# A Nanobody on a Methanospirillum DNA-Binding Protein, Mutation by Mutation

## The target and its site

The target is a DNA-binding protein from the archaeon Methanospirillum, and the stretch used here may be only one domain of it. The binder is a nanobody, a single antibody domain that reaches its target mainly through three loops: CDR1, CDR2 and CDR3. Both chains are numbered sequentially from their first residue, so the nanobody numbers do not follow an antibody scheme.

Target sequence: MSAEEESAALIRLGHDDLIAAKILFEKDGPSSIICFHAQQTVEKGLKAVLIRKGTPIRKIHDLVELTELIQDLSLTLPVDGDMVALLNLYAVKARYDDTITDTLSPEEAIEIAKKVIEWSELVTFNH

The site is mostly helical, with some loop. It mixes two kinds of surface. One is greasy: V64, A85, L86 and L89 on the helices, with L104 in a loop. The other is strongly acidic: D62, E68, D80, D82 and D102. K93 is a lone positive charge among them.

Starting nanobody: DVQLQASGGGSVQAGGSLRLSCVASQNISSNYVLGWYRQVPGSQRERVALILGDITYYAGSVEGRFTISRDNAKNSIYLQMNNLKPEDSAVYYCRALNPNDYWGQGTQVTVSS

Predicted structure:
Amino acid sequence: MSAEEESAALIRLGHDDLIAAKILFEKDGPSSIICFHAQQTVEKGLKAVLIRKGTPIRKIHDLVELTELIQDLSLTLPVDGDMVALLNLYAVKARYDDTITDTLSPEEAIEIAKKVIEWSELVTFNH
Amino acid sequence: DVQLQASGGGSVQAGGSLRLSCVASQNISSNYVLGWYRQVPGSQRERVALILGDITYYAGSVEGRFTISRDNAKNSIYLQMNNLKPEDSAVYYCRALNPNDYWGQGTQVTVSS
């Protein structure tokens, strides 16, 4: 499978995760599961860009590492890279503790994921 | 609303050490992305170190020389800076993010040859 084909598949799967997050949000689903799918959307989007650009990314699941690799390519994310990395922390915490004040809401997580996957698609496909 | 106050900067010779402190006006728990950033005039602010949950991250240029830590009892974040080099000279800012974005006022670090 070419880098172009692999990147395209990741973009499609990332959009599927975003759809799942939106449906769960509309149905008042658990915040931890919504944020998990938002995190998966972002991870797949960033991996798609990195693969398209020829960066080896096997076994990288940490959004801080993925965003650092994007920055090393001199690409500009559509959101602050540290805000993107917050999805890792919030998604884990949201699975076990919804009482945390001042945390990223499921709606905010979906918005970050949407911005990242749309950006990833543009960078990957030149359209 | 969280207010951050950075301190501990100063002048030091190359090879020296400094410890930066950042005190928050209220509890900053493991729910925050906590970090130190630095900026020289005319450049963009760059990430130096982060704490995310129990995991720490460092810029390659400072790895092995700098250590970020926190003390929850004191609502404080620290940056221990060892083996300082002239290229480490900058204004250092602490940050707390979740998702509200709070920055300290900065503290100047100057490393002379």

In the starting model, the binder's CDR2 lays L52 against the target's A85 and L89, while Y57 hydrogen-bonds to D62 and rests on V64. In CDR3, R95 forms salt bridges with D80 and D82, and N98 hydrogen-bonds to the backbone of D102. In CDR1, V33 sits against L86. R47, from the framework, pairs with E68 and D82.

Everything below, structures and effects alike, is what a structure prediction model expects; none of it has been measured, and real binding may differ.

## N98H

The first mutant changes N to H at position 98, in CDR3. This mutation within the binding region of the binder is predicted to disfavor binding to the target strongly. In the starting design, the N98 side chain hydrogen-bonds to the backbone of the target's D102. For H98 the model settles on no trustworthy placement, so no new contacts can be read. A likely reason is size: histidine is bulkier than the asparagine that fits here. The starting design remains the running best.

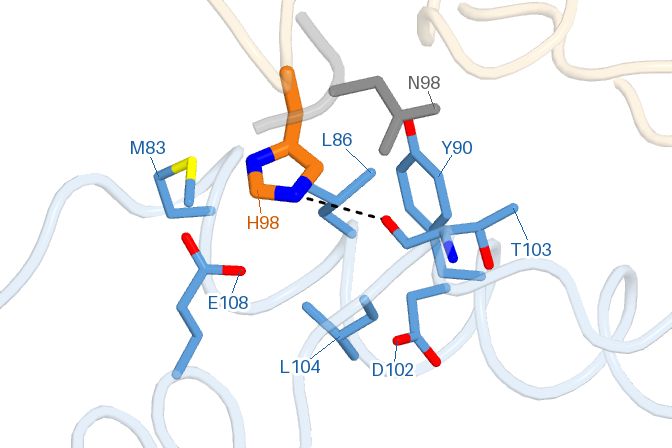
N98H in close-up, with the old side chain in gray, the new one in orange and target residues, including M83, D102 and T103, in blue. Throughout, dashed lines are the polar contacts of just the one model drawn; the text counts only contacts that most of the models share.

## S30L

Next comes S to L at position 30, in CDR1. Given this mutation, the model would expect binding that is essentially unaltered. S30 makes only marginal contact with the target's L89 and K93, and L30 finds no lasting partner at all. With so little at stake before or after, a flat result is unsurprising. The starting design is still the running best.

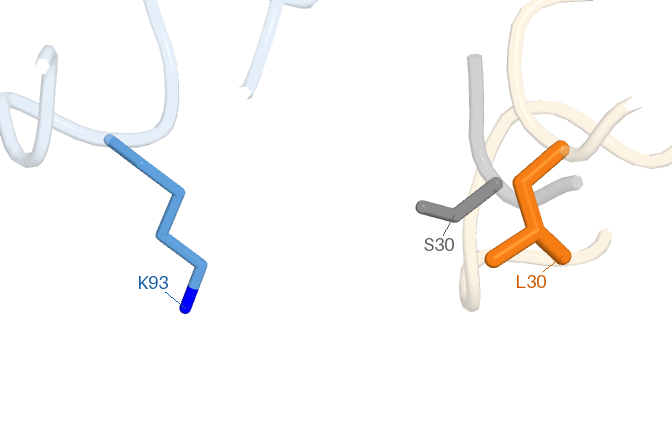
S30L in close-up, with the target's K93.

## I55K

This mutant replaces I with K at position 55, in CDR2. Once the mutation is in the sequence, affinity is predicted to be higher, by a clear margin. I55 had no lasting contact with the target, whereas K55 forms a salt bridge with the target's D62. Placing a positive charge beside an acidic residue probably accounts for the gain. N98 also comes to rest on L86. The mutant becomes the running best, and K55 is carried forward.

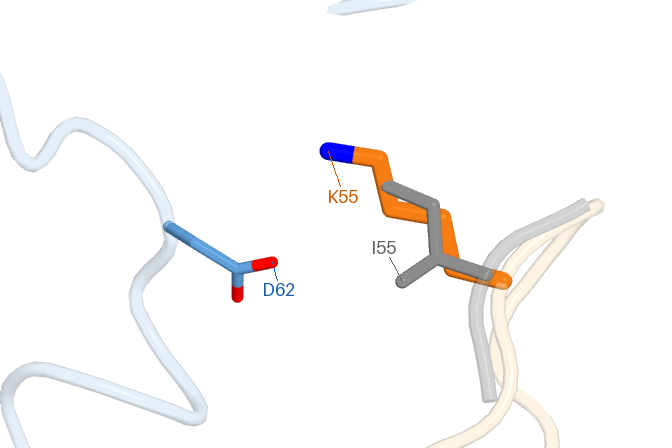
I55K in close-up, with the target's D62.

## Y57M with P99L

Two mutations arrive together: Y to M at position 57, in CDR2, and P to L at position 99, in CDR3. Under this pair, predicted affinity for the target goes down sharply. In the running best, Y57 hydrogen-bonds to D62 and packs against D62 and V64, while P99 lies against M83 and L104. The model gives no reliable placement for either replacement. Methionine cannot supply the tyrosine's hydrogen bond, which may matter, but this mutant alone cannot divide the blame. The running best keeps Y57 and P99.

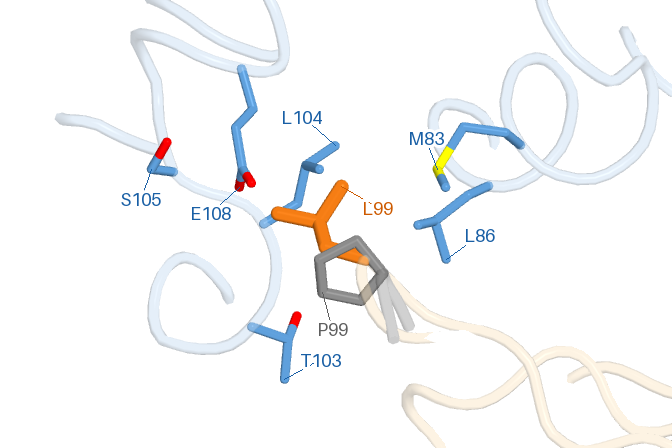
P99L from the double mutant, laid onto the earlier design's pose, with the target's M83, L86 and L104.

## L50P

Here L becomes P at position 50, in CDR2. The entry for this variant reads as an impaired binder, by prediction, and the loss is plain rather than drastic. L50 packs against the target's V64; P50 only grazes V64 and E68. Other contacts appear, with V33 meeting D82 and R47 hydrogen-bonding to T67 and to the backbone of V64, yet they do not rescue the mutant. The smaller proline probably covers V64 less well. The running best is unchanged.

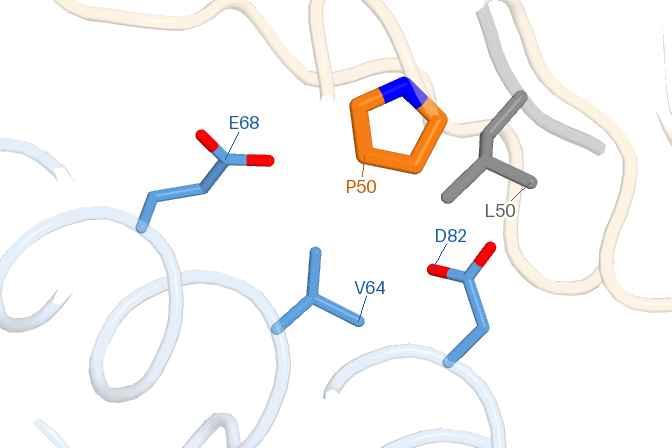
L50P in close-up, with the target's V64, E68 and D82.

## L52R

The mutation is L to R at position 52, also in CDR2. Honestly, this mutant looks like a big step backward in the model's prediction. L52 sits against the target's A85, N88 and L89, a largely greasy patch. R52 gets no dependable placement. The natural inference is that a charged side chain is poorly suited to a spot where leucine meets alanine and leucine. L52 stays in the running best.

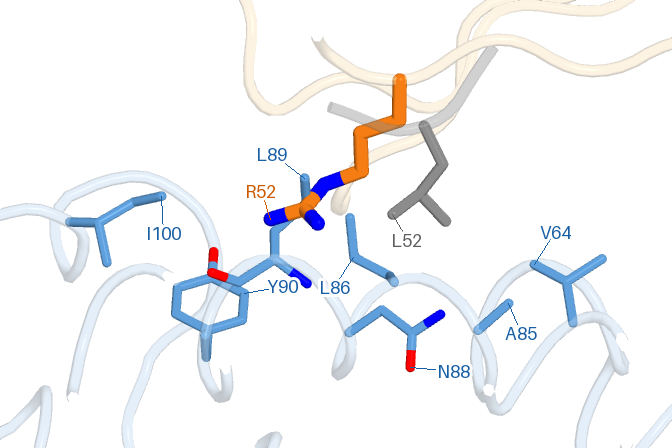
L52R, laid onto the earlier design's pose, with the target's A85, L86, N88 and L89.

## Y57W

Position 57 returns, this time with Y to W. This mutation within the binding region of the binder is predicted to disfavor binding to the target, again by a wide margin. Tyrosine's hydrogen bond to D62 and its packing on D62 and V64 are what is at risk, and the model offers no reliable pose to show what W57 does instead. Tryptophan is also aromatic, so aromaticity alone does not seem to be enough here. Y57 remains in the running best.

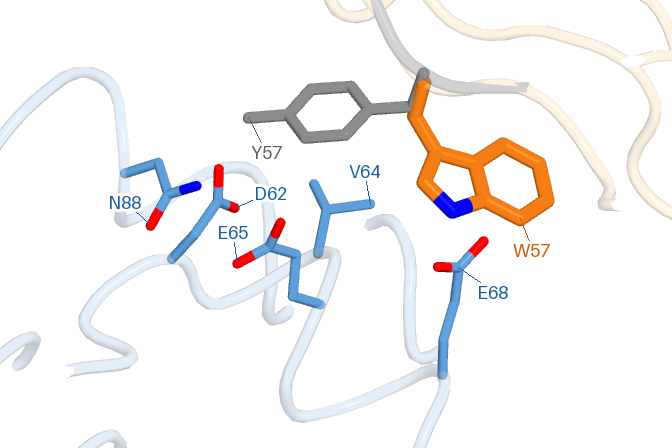
Y57W, laid onto the earlier design's pose, with the target's D62, V64 and E65.

## V33L with P99G

This mutant pairs V to L at position 33, in CDR1, with P to G at position 99, in CDR3. Given both mutations, the model would expect binding that is clearly improved. V33 packed against L86, while L33 packs against D82. P99 leaned on M83 and L104, while G99 merely brushes M83, L86 and L104. L52 shifts from A85 toward L86, the salt bridge from R47 to E68 disappears, and N98 leaves L86.

On balance, this tally does not explain the gain, and the pair cannot show which mutation matters. Both are carried forward, so the running best now has L33, K55 and G99.

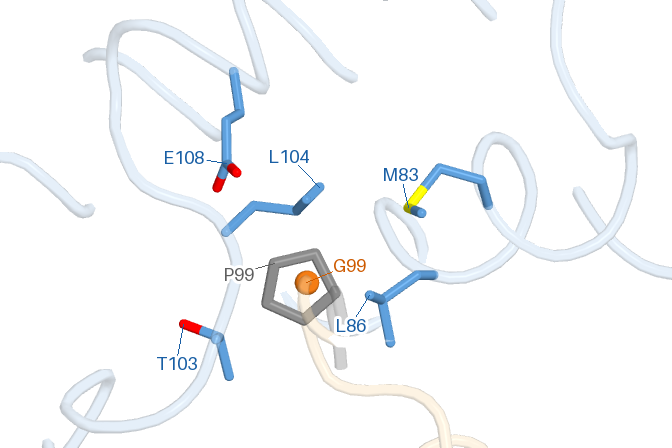
P99G from the double mutant, with the target's M83, L86 and L104.

## Y57M alone

Y to M at position 57 is now tried without a partner, on the new running best. Once it is in the sequence, affinity is predicted to be far lower. Y57 still hydrogen-bonds to D62 and packs on D62 and V64, and M57 again has no dependable placement. Since this mutation is heavily penalized by itself, it could account for the earlier double mutant's loss, leaving the effect of P99L unknown. Methionine is greasy but lacks tyrosine's polar group, a plausible reason for the drop. The running best stands.

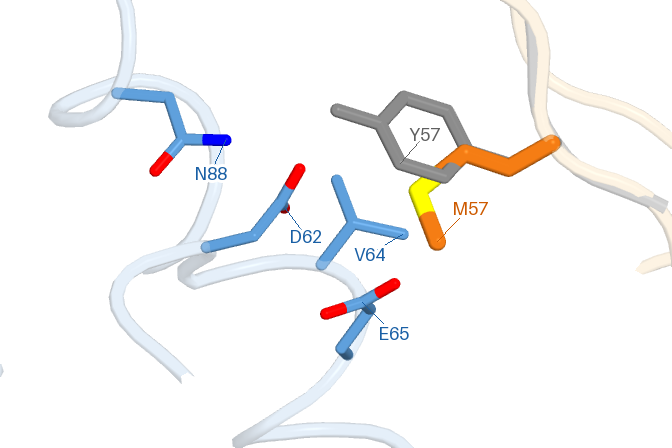
Y57M, laid onto the earlier design's pose, with the target's D62 and V64.

## Y57I

The same position now goes from Y to I. Under this mutation, predicted affinity for the target goes down, and by a lot. This time the contacts are readable: I57 keeps the packing on V64 but loses everything with D62. R47 regains its salt bridge with E68, which is evidently no compensation. The comparison suggests that grease against V64 is only half the job, and that the polar link to D62 matters too. Y57 stays.

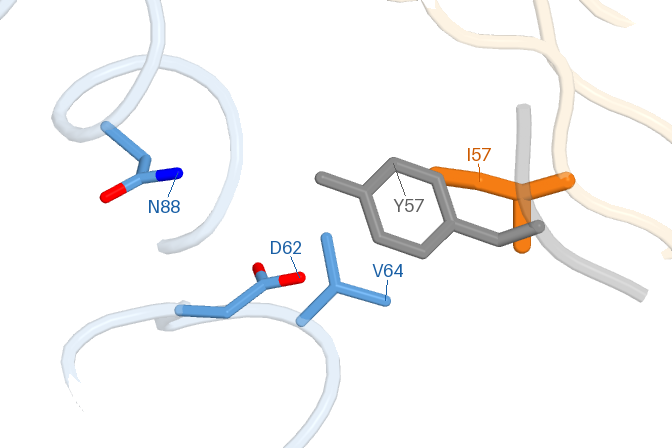
Y57I in close-up, with the target's D62, V64 and N88.

## L33F with L52K

Two mutations come together again: L to F at position 33, in CDR1, and L to K at position 52, in CDR2. The predicted verdict is a badly impaired binder. F33 gains company, packing on V64, A85 and L86 where L33 had packed on D82. K52, however, only skims L89, whereas L52 had packed on L86, N88 and L89. Y57 also picks up E65. Losing leucine's greasy contact at 52 is a reasonable suspect, though the pair does not isolate it. The running best retains both leucines.

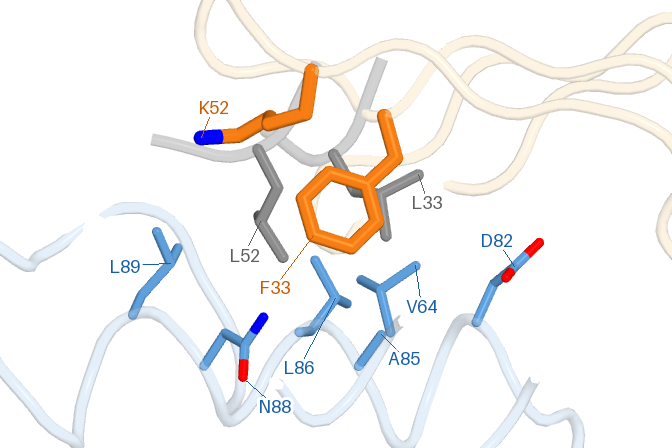
L33F and L52K in close-up, with the target's V64, A85, L86 and L89.

## G53A

A small change follows: G to A at position 53, in CDR2. Honestly, this mutant looks like an improvement, a plain one, in the model's prediction. Yet G53 and A53 both make just light contact with the target's L89. The one other change is that R47 regains its salt bridge with E68, and that same bridge accompanied the heavy loss with Y57I. The contacts therefore do not explain the gain. A53 joins L33, K55 and G99 in the running best.

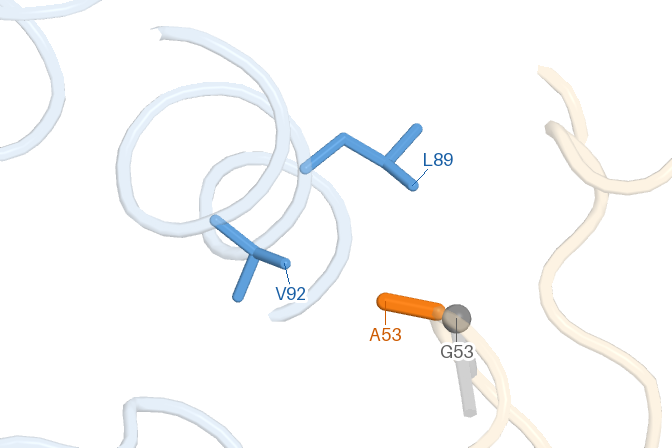
G53A in close-up, with the target's L89 and V92.

## R95K

In CDR3, R becomes K at position 95. This mutation within the binding region of the binder is predicted to disfavor binding to the target, by a plain margin. Both side chains are positive, and K95 keeps the salt bridges with D80 and D82. Elsewhere, N31 moves onto I100, L97 reaches L86, and N98 loses its hydrogen bond to the backbone of D102. That lost bond may contribute to the decline. R95 remains in the running best.

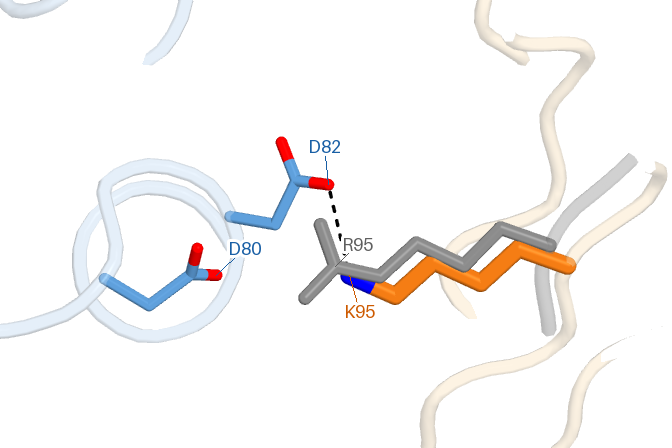
R95K in close-up, with the target's D80 and D82.

## N31D with N98H

This mutant combines N to D at position 31, in CDR1, with N to H at position 98, in CDR3. Given the pair, the model would expect binding that is diminished, though not drastically. N31 had hydrogen-bonded to K93 and to the backbone of T99; D31 instead packs on I100 and hydrogen-bonds to T103. H98 packs on T103 but gives up the N98 hydrogen bond to the backbone of D102. That loss fits the earlier setback with N98H, but the share owed to N31D is unknown. Both asparagines stay.

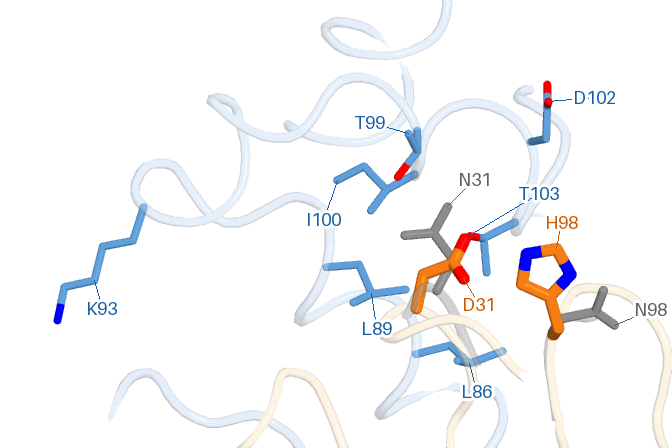
N31D and N98H in close-up, with the target's K93, T99, D102 and T103.

## S30I

Position 30 gets a second greasy candidate, S to I. Once this mutation is in the sequence, affinity is predicted to be about unchanged. S30 only touches the edge of K93, and I30 holds no lasting contact. As with leucine, the likeliest reading is that this side chain sits too far out of the action to matter much. S30 stays in the running best.

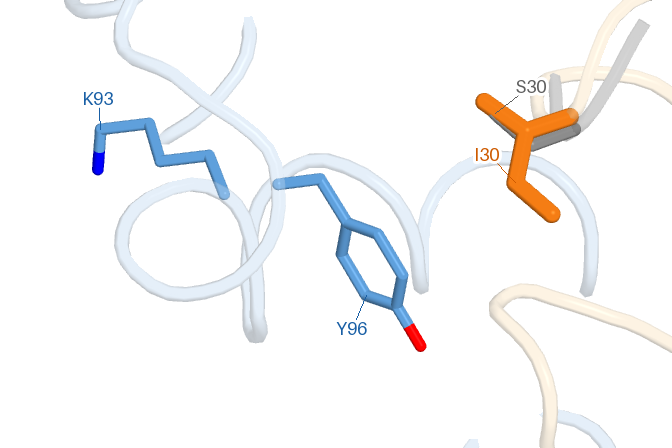
S30I in close-up, with the target's K93 and Y96.

## R95N

R95 is now replaced by N. Under this mutation, predicted affinity for the target goes down steeply. R95 bridges D80 and D82, two acidic residues, and asparagine carries no charge with which to do so. The model gives N95 no dependable placement. Loss of the positive charge is the simplest inference, and it agrees with the milder penalty for lysine, which keeps that charge. The running best is unchanged.

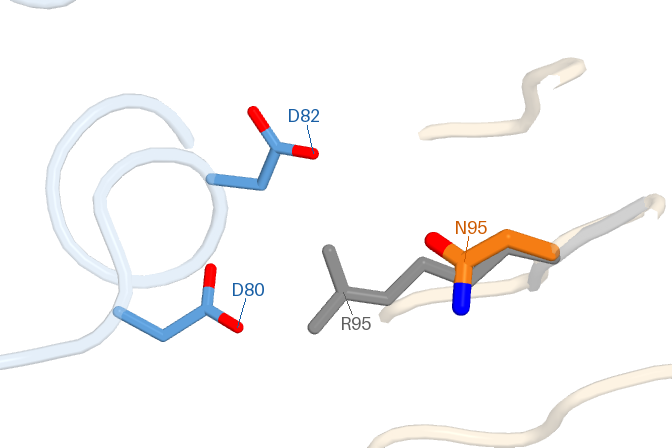
R95N, laid onto the earlier design's pose, with the target's D80 and D82.

## A53M

Position 53, now alanine, changes from A to M. The predicted verdict is an equivalent binder. M53 makes far more contact than A53 did, packing on N88, L89 and V92, and K55 adds a salt bridge with E65. Against that, R47 loses its bridge to E68. These changes may offset one another, and they show that more contact need not mean better predicted binding. A53 is kept.

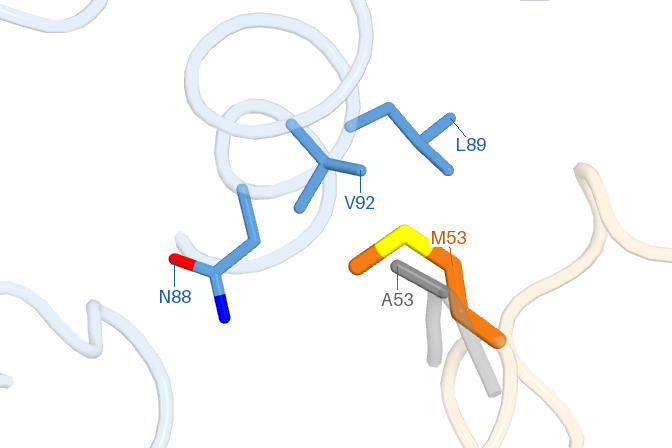
A53M in close-up, with the target's N88, L89 and V92.

## R95G

R95 is tested once more, as R to G. Honestly, this mutant looks like a large step backward in the model's prediction. Glycine has no side chain to reach D80 or D82, so the salt bridges cannot form, and the model finds no reliable placement for the residue. The missing charge is again the likely reason. R95 holds its place.

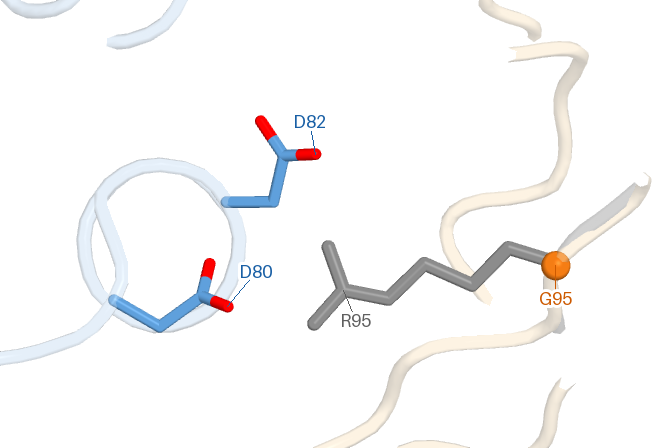
R95G, laid onto the earlier design's pose, with the target's D80 and D82.

## Y57H

The last mutant changes Y to H at position 57. This mutation within the binding region of the binder is predicted to disfavor binding to the target, plainly but less severely than M, W or I did. H57 still packs on V64 but loses both the hydrogen bond and the packing with D62, while N31 moves onto I100. Histidine is aromatic and polar, yet in this model it does not replace tyrosine's link to D62. Y57 stays.

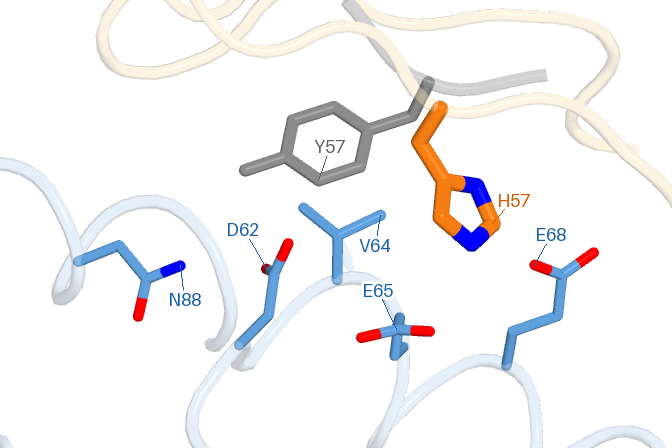
Y57H in close-up, with the target's D62, V64 and E65.

## The overall best

The overall best is the G53A mutant, which carries V33L, G53A, I55K and P99G relative to the start. Its predicted binding is far better than the starting design's, and the model is confident in the modelled interface.

Final nanobody: DVQLQASGGGSVQAGGSLRLSCVASQNISSNYLLGWYRQVPGSQRERVALILADKTYYAGSVEGRFTISRDNAKNSIYLQMNNLKPEDSAVYYCRALNGNDYWGQGTQVTVSS

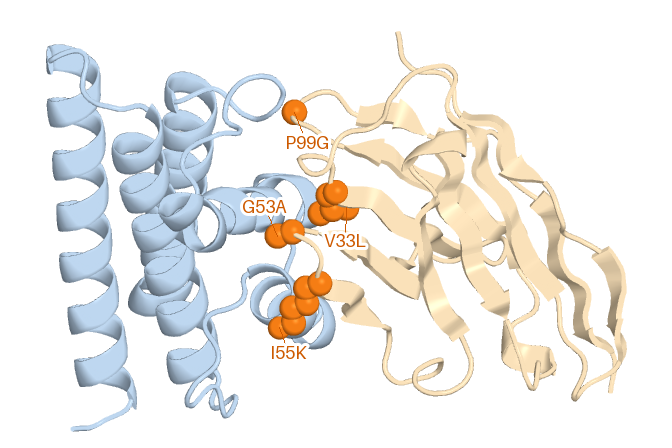
The whole final complex, with the target in pale blue, the binder in pale orange and the side chains that differ from the start as orange spheres.

## What this target wants from a binder

The predictions favor a binder that answers the target's acidic residues with positive charge and its greasy helix faces with greasy side chains.

Position 95 wants arginine, facing D80 and D82. Lysine keeps the charge but is predicted to be weaker, and the uncharged N and G fare much worse. Position 55 favors lysine, which reaches D62.

Position 57 wants tyrosine, which serves D62 and V64 together. M, W, I and H all lose ground, so a replacement that covers only V64 is best avoided.

Positions 50 and 52 favor leucine against the helices. Proline at 50 is predicted to hurt, as is arginine at 52. Lysine at 52 is also suspect, but was seen only alongside L33F.

Position 98 favors asparagine, which holds the backbone of D102. Histidine there lost alone and again beside N31D, so position 31 itself remains unsettled.

Other lessons are looser. Leucine at 33 and glycine at 99 helped as a pair, with their separate shares unknown. Alanine at 53 is favored over glycine, and methionine is no better than alanine. Position 30 tolerates serine, leucine or isoleucine with little predicted effect. Finally, the binder's D101 sits near the target's D80, like charge beside like charge. It was never varied, so whether relieving that clash would help is an open question.